The starting design was a nanobody of 120 residues, modelled against a nuclear transport factor 2 family protein from Actinomycetota.

Target sequence: MDASRQAAHTLDISESTTAGIVESERLARRYFELFAQHAFEKLREIVHPDVVLELQAVQPGHVVRGRDEFIRFVEQEFDRHLWEAVAHVFAPLDENRVIVEGRVRWFDDENVLRDDPRVWALEFSDGLLLLSVPAKNTIEAGSILSARHRAVP

Starting nanobody: QVQLQESGGGLVQPGGSLRLSCTASESILSLNIIGWYRQISGKERELVARIFIRLDSPDYSDSVKGRFTITRDNTKNTVYLQMNSLKRGDTAVYYCNAITKRGRDRSNIWGQGTQVTVSS

Residues are numbered sequentially along each chain, without an antibody numbering scheme. Every structure and outcome here came from prediction, and none was measured in a laboratory.

The nanobody sat with its CDR1 against the target's L82 and F107, and its CDR2 across the strand residues E84, V86, R105 and L113. CDR3 reached the target's F78, D79 and L82, around the end of a helix, while the framework lay along the target's A36, Q37 and K42. This design was the first parent sequence, and a mutant took over that role only by outscoring it.

The first mutant combined I33->G in CDR1 with L55->F in CDR2. I33 had rested on the target's F107, and L55 on its R105, L113 and D115. The predicted effect was strongly negative, and the model found no reliable placement for the nanobody. Glycine removes a hydrophobic side chain and loosens the backbone, while phenylalanine may have been too bulky. Either could have been responsible.

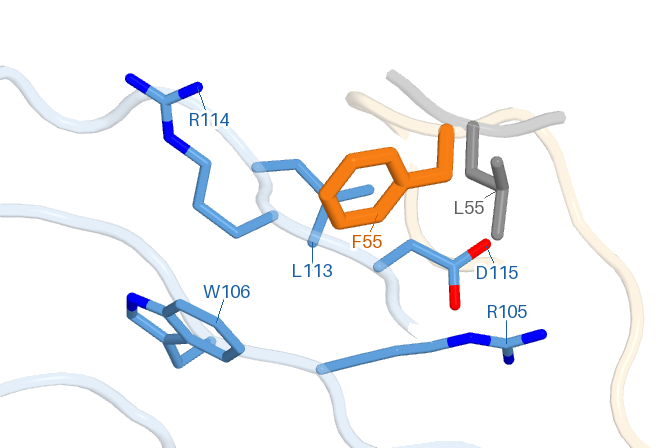
L55->F near the target's R105, L113 and D115, with the mutant laid onto the earlier pose, the old side chain in gray, the new one in orange and target residues in blue. Each close-up shows one of several predicted models, with close polar atoms joined by dashes; the description keeps to bonds found in a majority of the models.

Next came S57->F in CDR2 and R106->V in CDR3. S57 had only grazed the target's R105, whereas the binder's R106 lay against F78, D79 and L82 and formed a salt bridge with D79. This mutant scored far below the parent sequence, and its position on the target became uncertain. Valine plausibly lacked the reach of arginine, although the new ring at 57 may also have interfered.

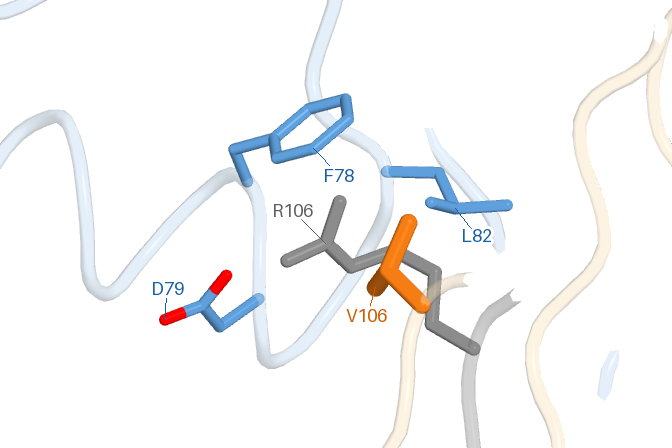
R106->V beside the target's F78, D79 and L82.

Another mutant paired R50->K in CDR2 with I99->L in CDR3. R50 had formed a salt bridge with the target's E84, and I99 had touched its L82. The modelled interface improved, and both substitutions entered the parent sequence. K50 kept the salt bridge and added a hydrogen bond to the backbone of the target's A36, while L99 met its F78. In the framework, L47 took over from R45 in hydrogen bonding to the target's Q37. Both substitutions preserved chemistry while changing shape, which suggests a finer fit, but their contributions could not be separated.

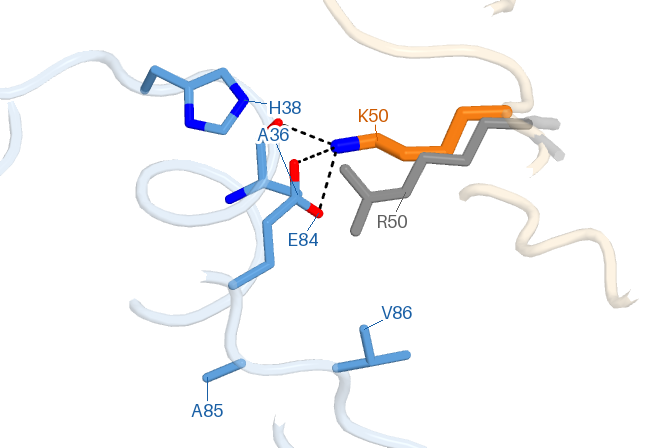
R50->K among the target's A36, H38, E84 and V86.

I33->V and L99->N then altered the binder's contacts with the target's F107 and F78, respectively. The result was a large predicted loss. V33 hardly reached F107, N99 lay against L82 instead of F78, and the binder's L47 lost its hydrogen bond to Q37. A shorter side chain and a more polar one probably left these aromatic residues less well covered.

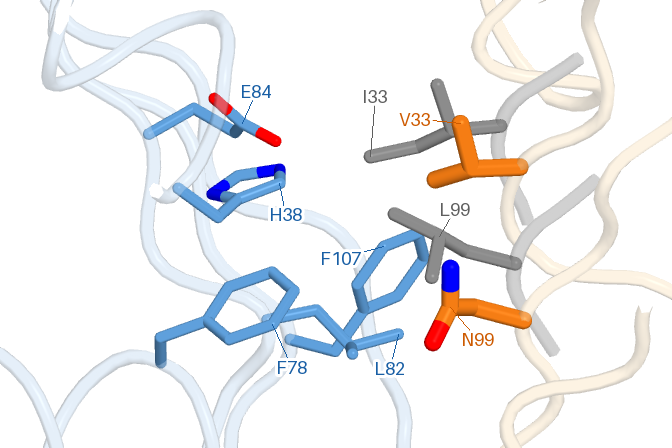
L99->N and I33->V with the target's F78, L82 and F107.

L55->S was tried with L99->I, a return to the starting residue. L55 had lain across the target's R105, L113 and D115, and L99 against its F78. By the model, this mutant was much less likely to bind. S55 kept only a faint contact with L113, I99 went back to L82, and the binder's I33 came away from F107. Serine probably offered too little nonpolar surface, though the reversion may have added to the cost.

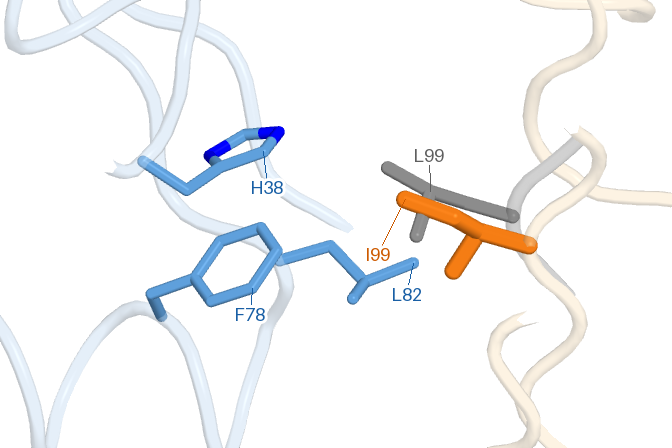
L99->I near the target's H38, F78 and L82.

The next mutant carried K50->R and R106->G. K50 had linked the target's A36 and E84, and R106 had covered its F78 and L82 while pairing with D79. The modelled interface deteriorated sharply, leaving no dependable pose. Since arginine at 50 had been compatible with a pose in the starting design, removal of the side chain at 106 was the likelier cause.

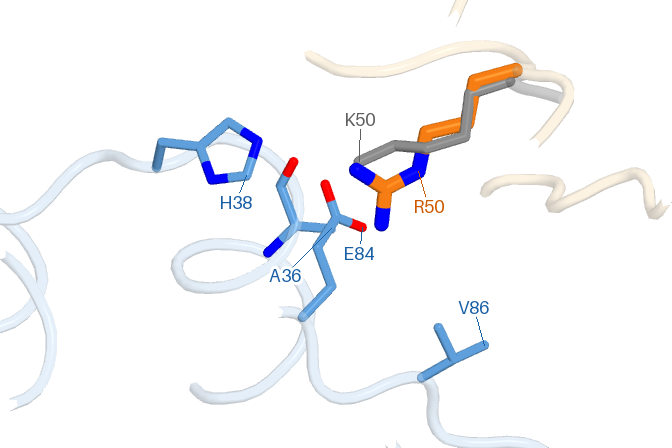
K50->R near the target's A36 and E84, with the mutant laid onto the earlier pose.

R54->I and D59->S in CDR2 were combined with R106->Q. R54 had just brushed the target's L113, D59 by now formed a salt bridge with its R105, and R106 still engaged F78, D79 and L82. The mutant fell far below the parent sequence, and the model could not settle on a placement. Losing the charge pairing at both 59 and 106, with nothing evident in exchange, may explain it.

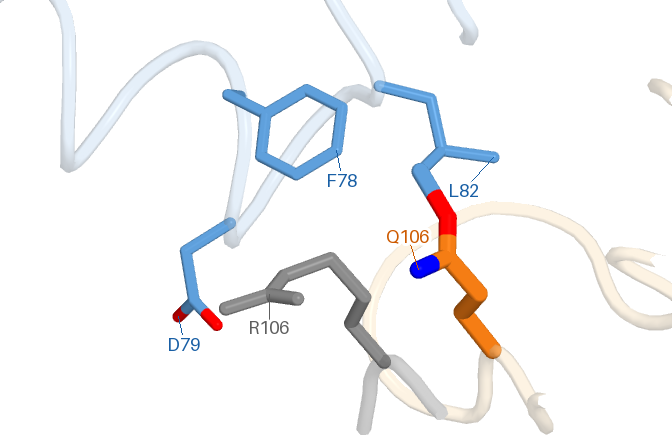
R106->Q alongside the target's F78, D79 and L82.

N32->D in CDR1 came with F52->Y in CDR2. N32 had touched the target's L82 and F107 and hydrogen bonded to N111, while F52 sat among its E84, R105, F107 and L113. The predicted effect was heavily negative. Y52 gained a hydrogen bond to E84 but left F107, and D32 retained only a marginal contact with L82. The binder's I33 also lost F107, which its R54 now touched instead. Added polarity seemed to disturb the packing around that ring by more than a hydrogen bond could repay.

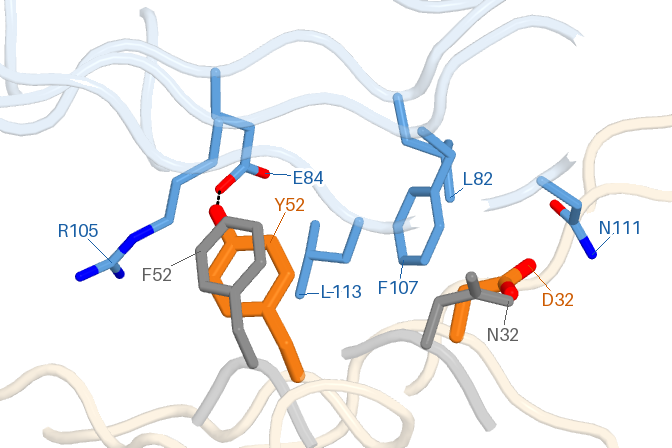
F52->Y and N32->D among the target's L82, E84, F107 and N111.

K50->H and R54->W changed the residue bridging the target's A36 and E84 and the one skimming its L113. A large predicted loss followed, with no trustworthy pose. Histidine is shorter than lysine and mostly uncharged, so it probably could not maintain the salt bridge. Tryptophan may also have crowded the edge of the interface.

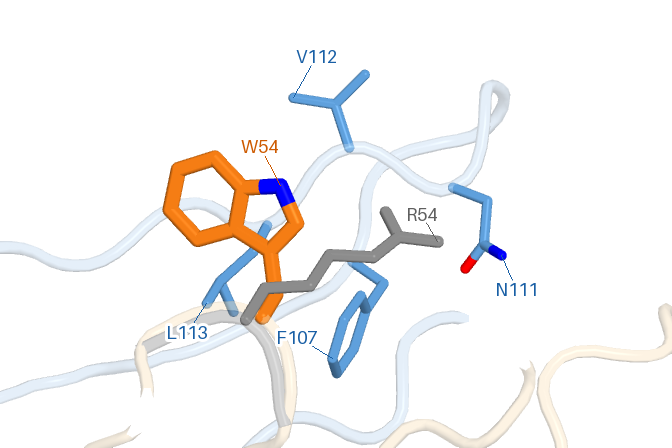
R54->W near the target's F107, N111 and L113, with the mutant laid onto the earlier pose.

N32->W and L99->F put aromatic rings where asparagine had met the target's L82, F107 and N111, and where leucine had met its F78. The model judged this mutant far less likely to bind and could not place it with confidence. These sites may have had too little room for large rings, although there were no reliable contacts to confirm that.

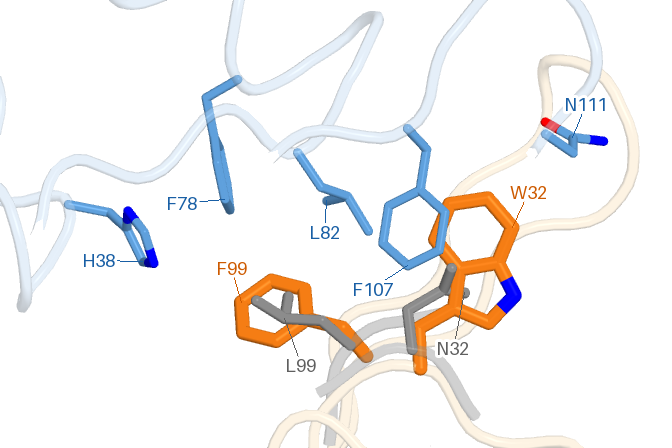
N32->W and L99->F with the target's F78, L82, F107 and N111.

D59->F was then paired with L99->A. D59 had made the salt bridge to the target's R105, and L99 the contact with its F78. This mutant scored below the parent sequence. F59 settled against the target's A36 and V86, A99 touched L82, and the binder's S57 hydrogen bonded to R105. However, framework contacts with the target's Q37 and K42 were lost. The new packing may have partly offset the missing salt bridge and leucine.

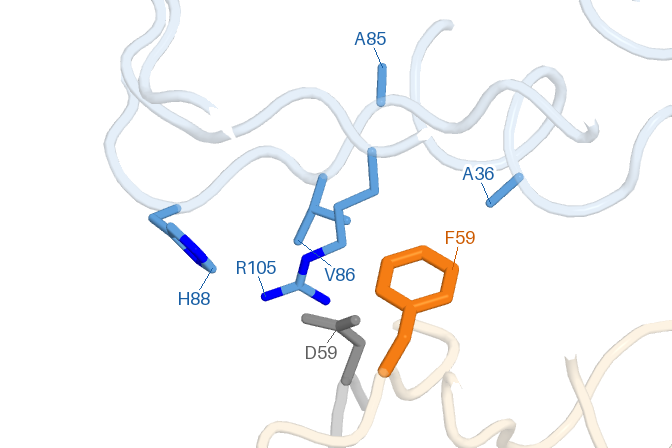
D59->F near the target's A36, V86 and R105.

Another mutant brought together N32->S, R54->W and, in CDR3, K101->S. N32 had engaged the target's L82, F107 and N111, and R54 had lightly touched L113. K101 had lain on the target's L82 and hydrogen bonded to the backbone of D108. The modelled interface deteriorated severely, and no clear pose remained. The serines were perhaps too short to keep those hydrogen bonds, though tryptophan at 54 was again a possible cause.

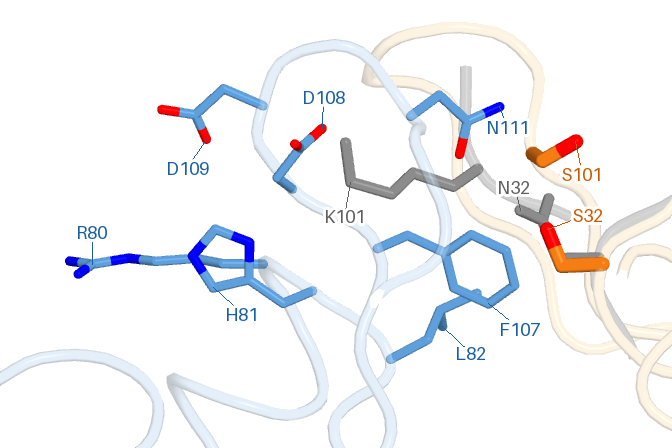
K101->S and N32->S near the target's L82, F107, D108 and N111, with the mutant laid onto the earlier pose.

R54->K, L99->K and R106->K introduced lysine at positions that had touched, respectively, the target's L113, its F78, and its F78, D79 and L82. The predicted loss was large. K54 only brushed the target's N111, K99 lay among H38, F78 and L82, and K106 touched D79 without a salt bridge. The binder's K50 also lost its hydrogen bond to A36, and its D62 the salt bridge to R29. Placing a charge on a largely nonpolar patch, while withdrawing cover at 106, was probably costly.

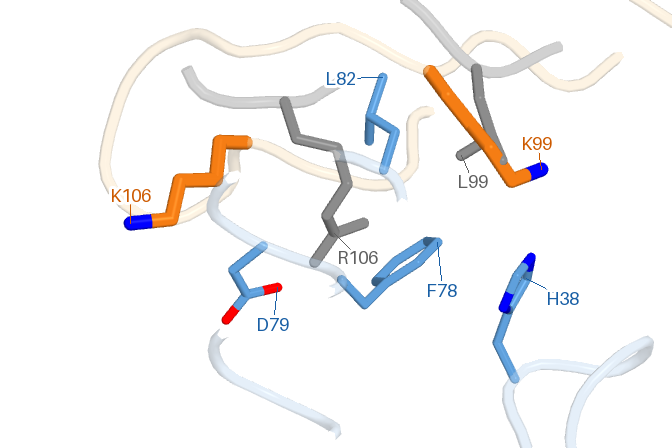
L99->K and R106->K with the target's H38, F78, D79 and L82.

Next were L29->A in CDR1, and D105->K and R106->Y in CDR3. The binder's L29 and D105 had no lasting target contact, while R106 had covered the target's F78 and L82 and paired with D79. The predicted effect was positive, and all three substitutions were carried forward. Y106 lay against F78, D79 and L82 without a salt bridge, and the binder's L47 regained contact with A36. This suggests that broad packing at 106 could stand in for charge. A29 and K105 stayed clear of the target, but may have helped indirectly.

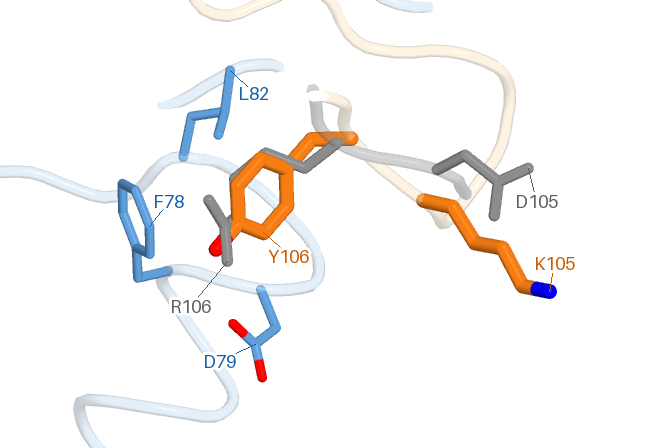
R106->Y and D105->K, shown with the target's F78, D79 and L82.

R54->P was combined with T100->R in CDR3. R54 had loosely skirted the target's N111, V112 and L113, and T100 had made no steady contact. This mutant scored above the parent sequence and replaced it. P54 rested on L113, while R100 remained out of contact. Proline may have supplied a compact nonpolar surface and stiffened CDR2, though it was never tested alone.

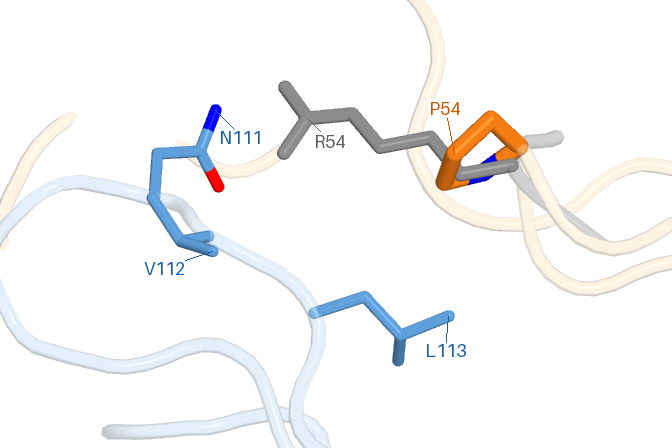
R54->P next to the target's N111, V112 and L113.

K50->R was then tried with F52->A. K50 had held the target's A36 and E84, and F52 had filled the space between its E84, R105, F107 and L113. By the model, binding became far less likely. R50 kept both the hydrogen bond and the salt bridge, but A52 reached only L113. The binder's L47 also lost Q37, and its K101 lost the hydrogen bond to D108. Removing the central ring was the more probable cause.

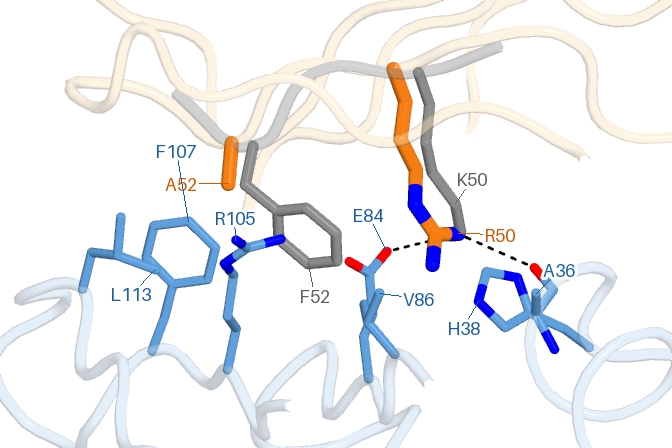
K50->R and F52->A among the target's A36, E84, R105, F107 and L113.

The best design overall therefore carried L29->A, R50->K, R54->P, I99->L, T100->R, D105->K and R106->Y. It scored far above the starting design, and its interface was predicted with confidence.

Final nanobody: QVQLQESGGGLVQPGGSLRLSCTASESIASLNIIGWYRQISGKERELVAKIFIPLDSPDYSDSVKGRFTITRDNTKNTVYLQMNSLKRGDTAVYYCNALRKRGRKYSNIWGQGTQVTVSS

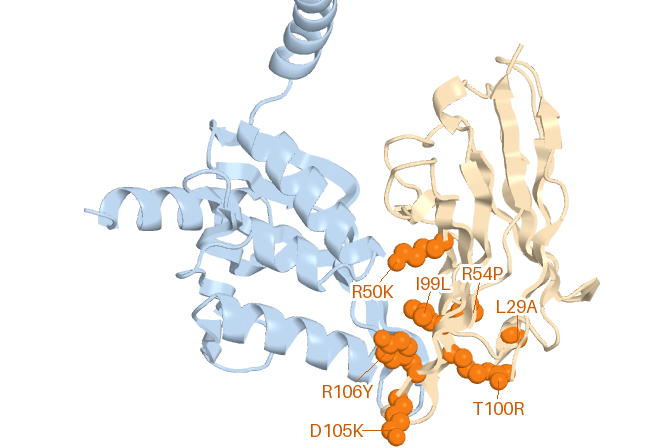
The whole final complex, with the target in pale blue, the binder in pale orange and the side chains that differ from the start as orange spheres.

Because substitutions always came in groups, the preferences at single positions remained inferences. The predictions favored close nonpolar packing on two patches of this target. Its F107 and L113 were covered by the binder's I33, F52, P54 and L55, with phenylalanine at the centre. Its F78 and L82 suited leucine at binder position 99 and a large side chain at 106, with tyrosine in the best design.

Around those patches, the predictions favored polar partners that could reach the target: K50 for its E84 and A36 backbone, D59 for its R105, N32 for its N111, and K101 for its D108 backbone. The framework's Y37 and L47 held the target's Q37, while E44 and D62 paired with its K42 and R29. The changes to avoid, by the model, were shrinking the binder's side chains at 33, 52, 55 or 106, adding polarity at 52 or 99, and placing large rings at 32, 54, 55 or 99.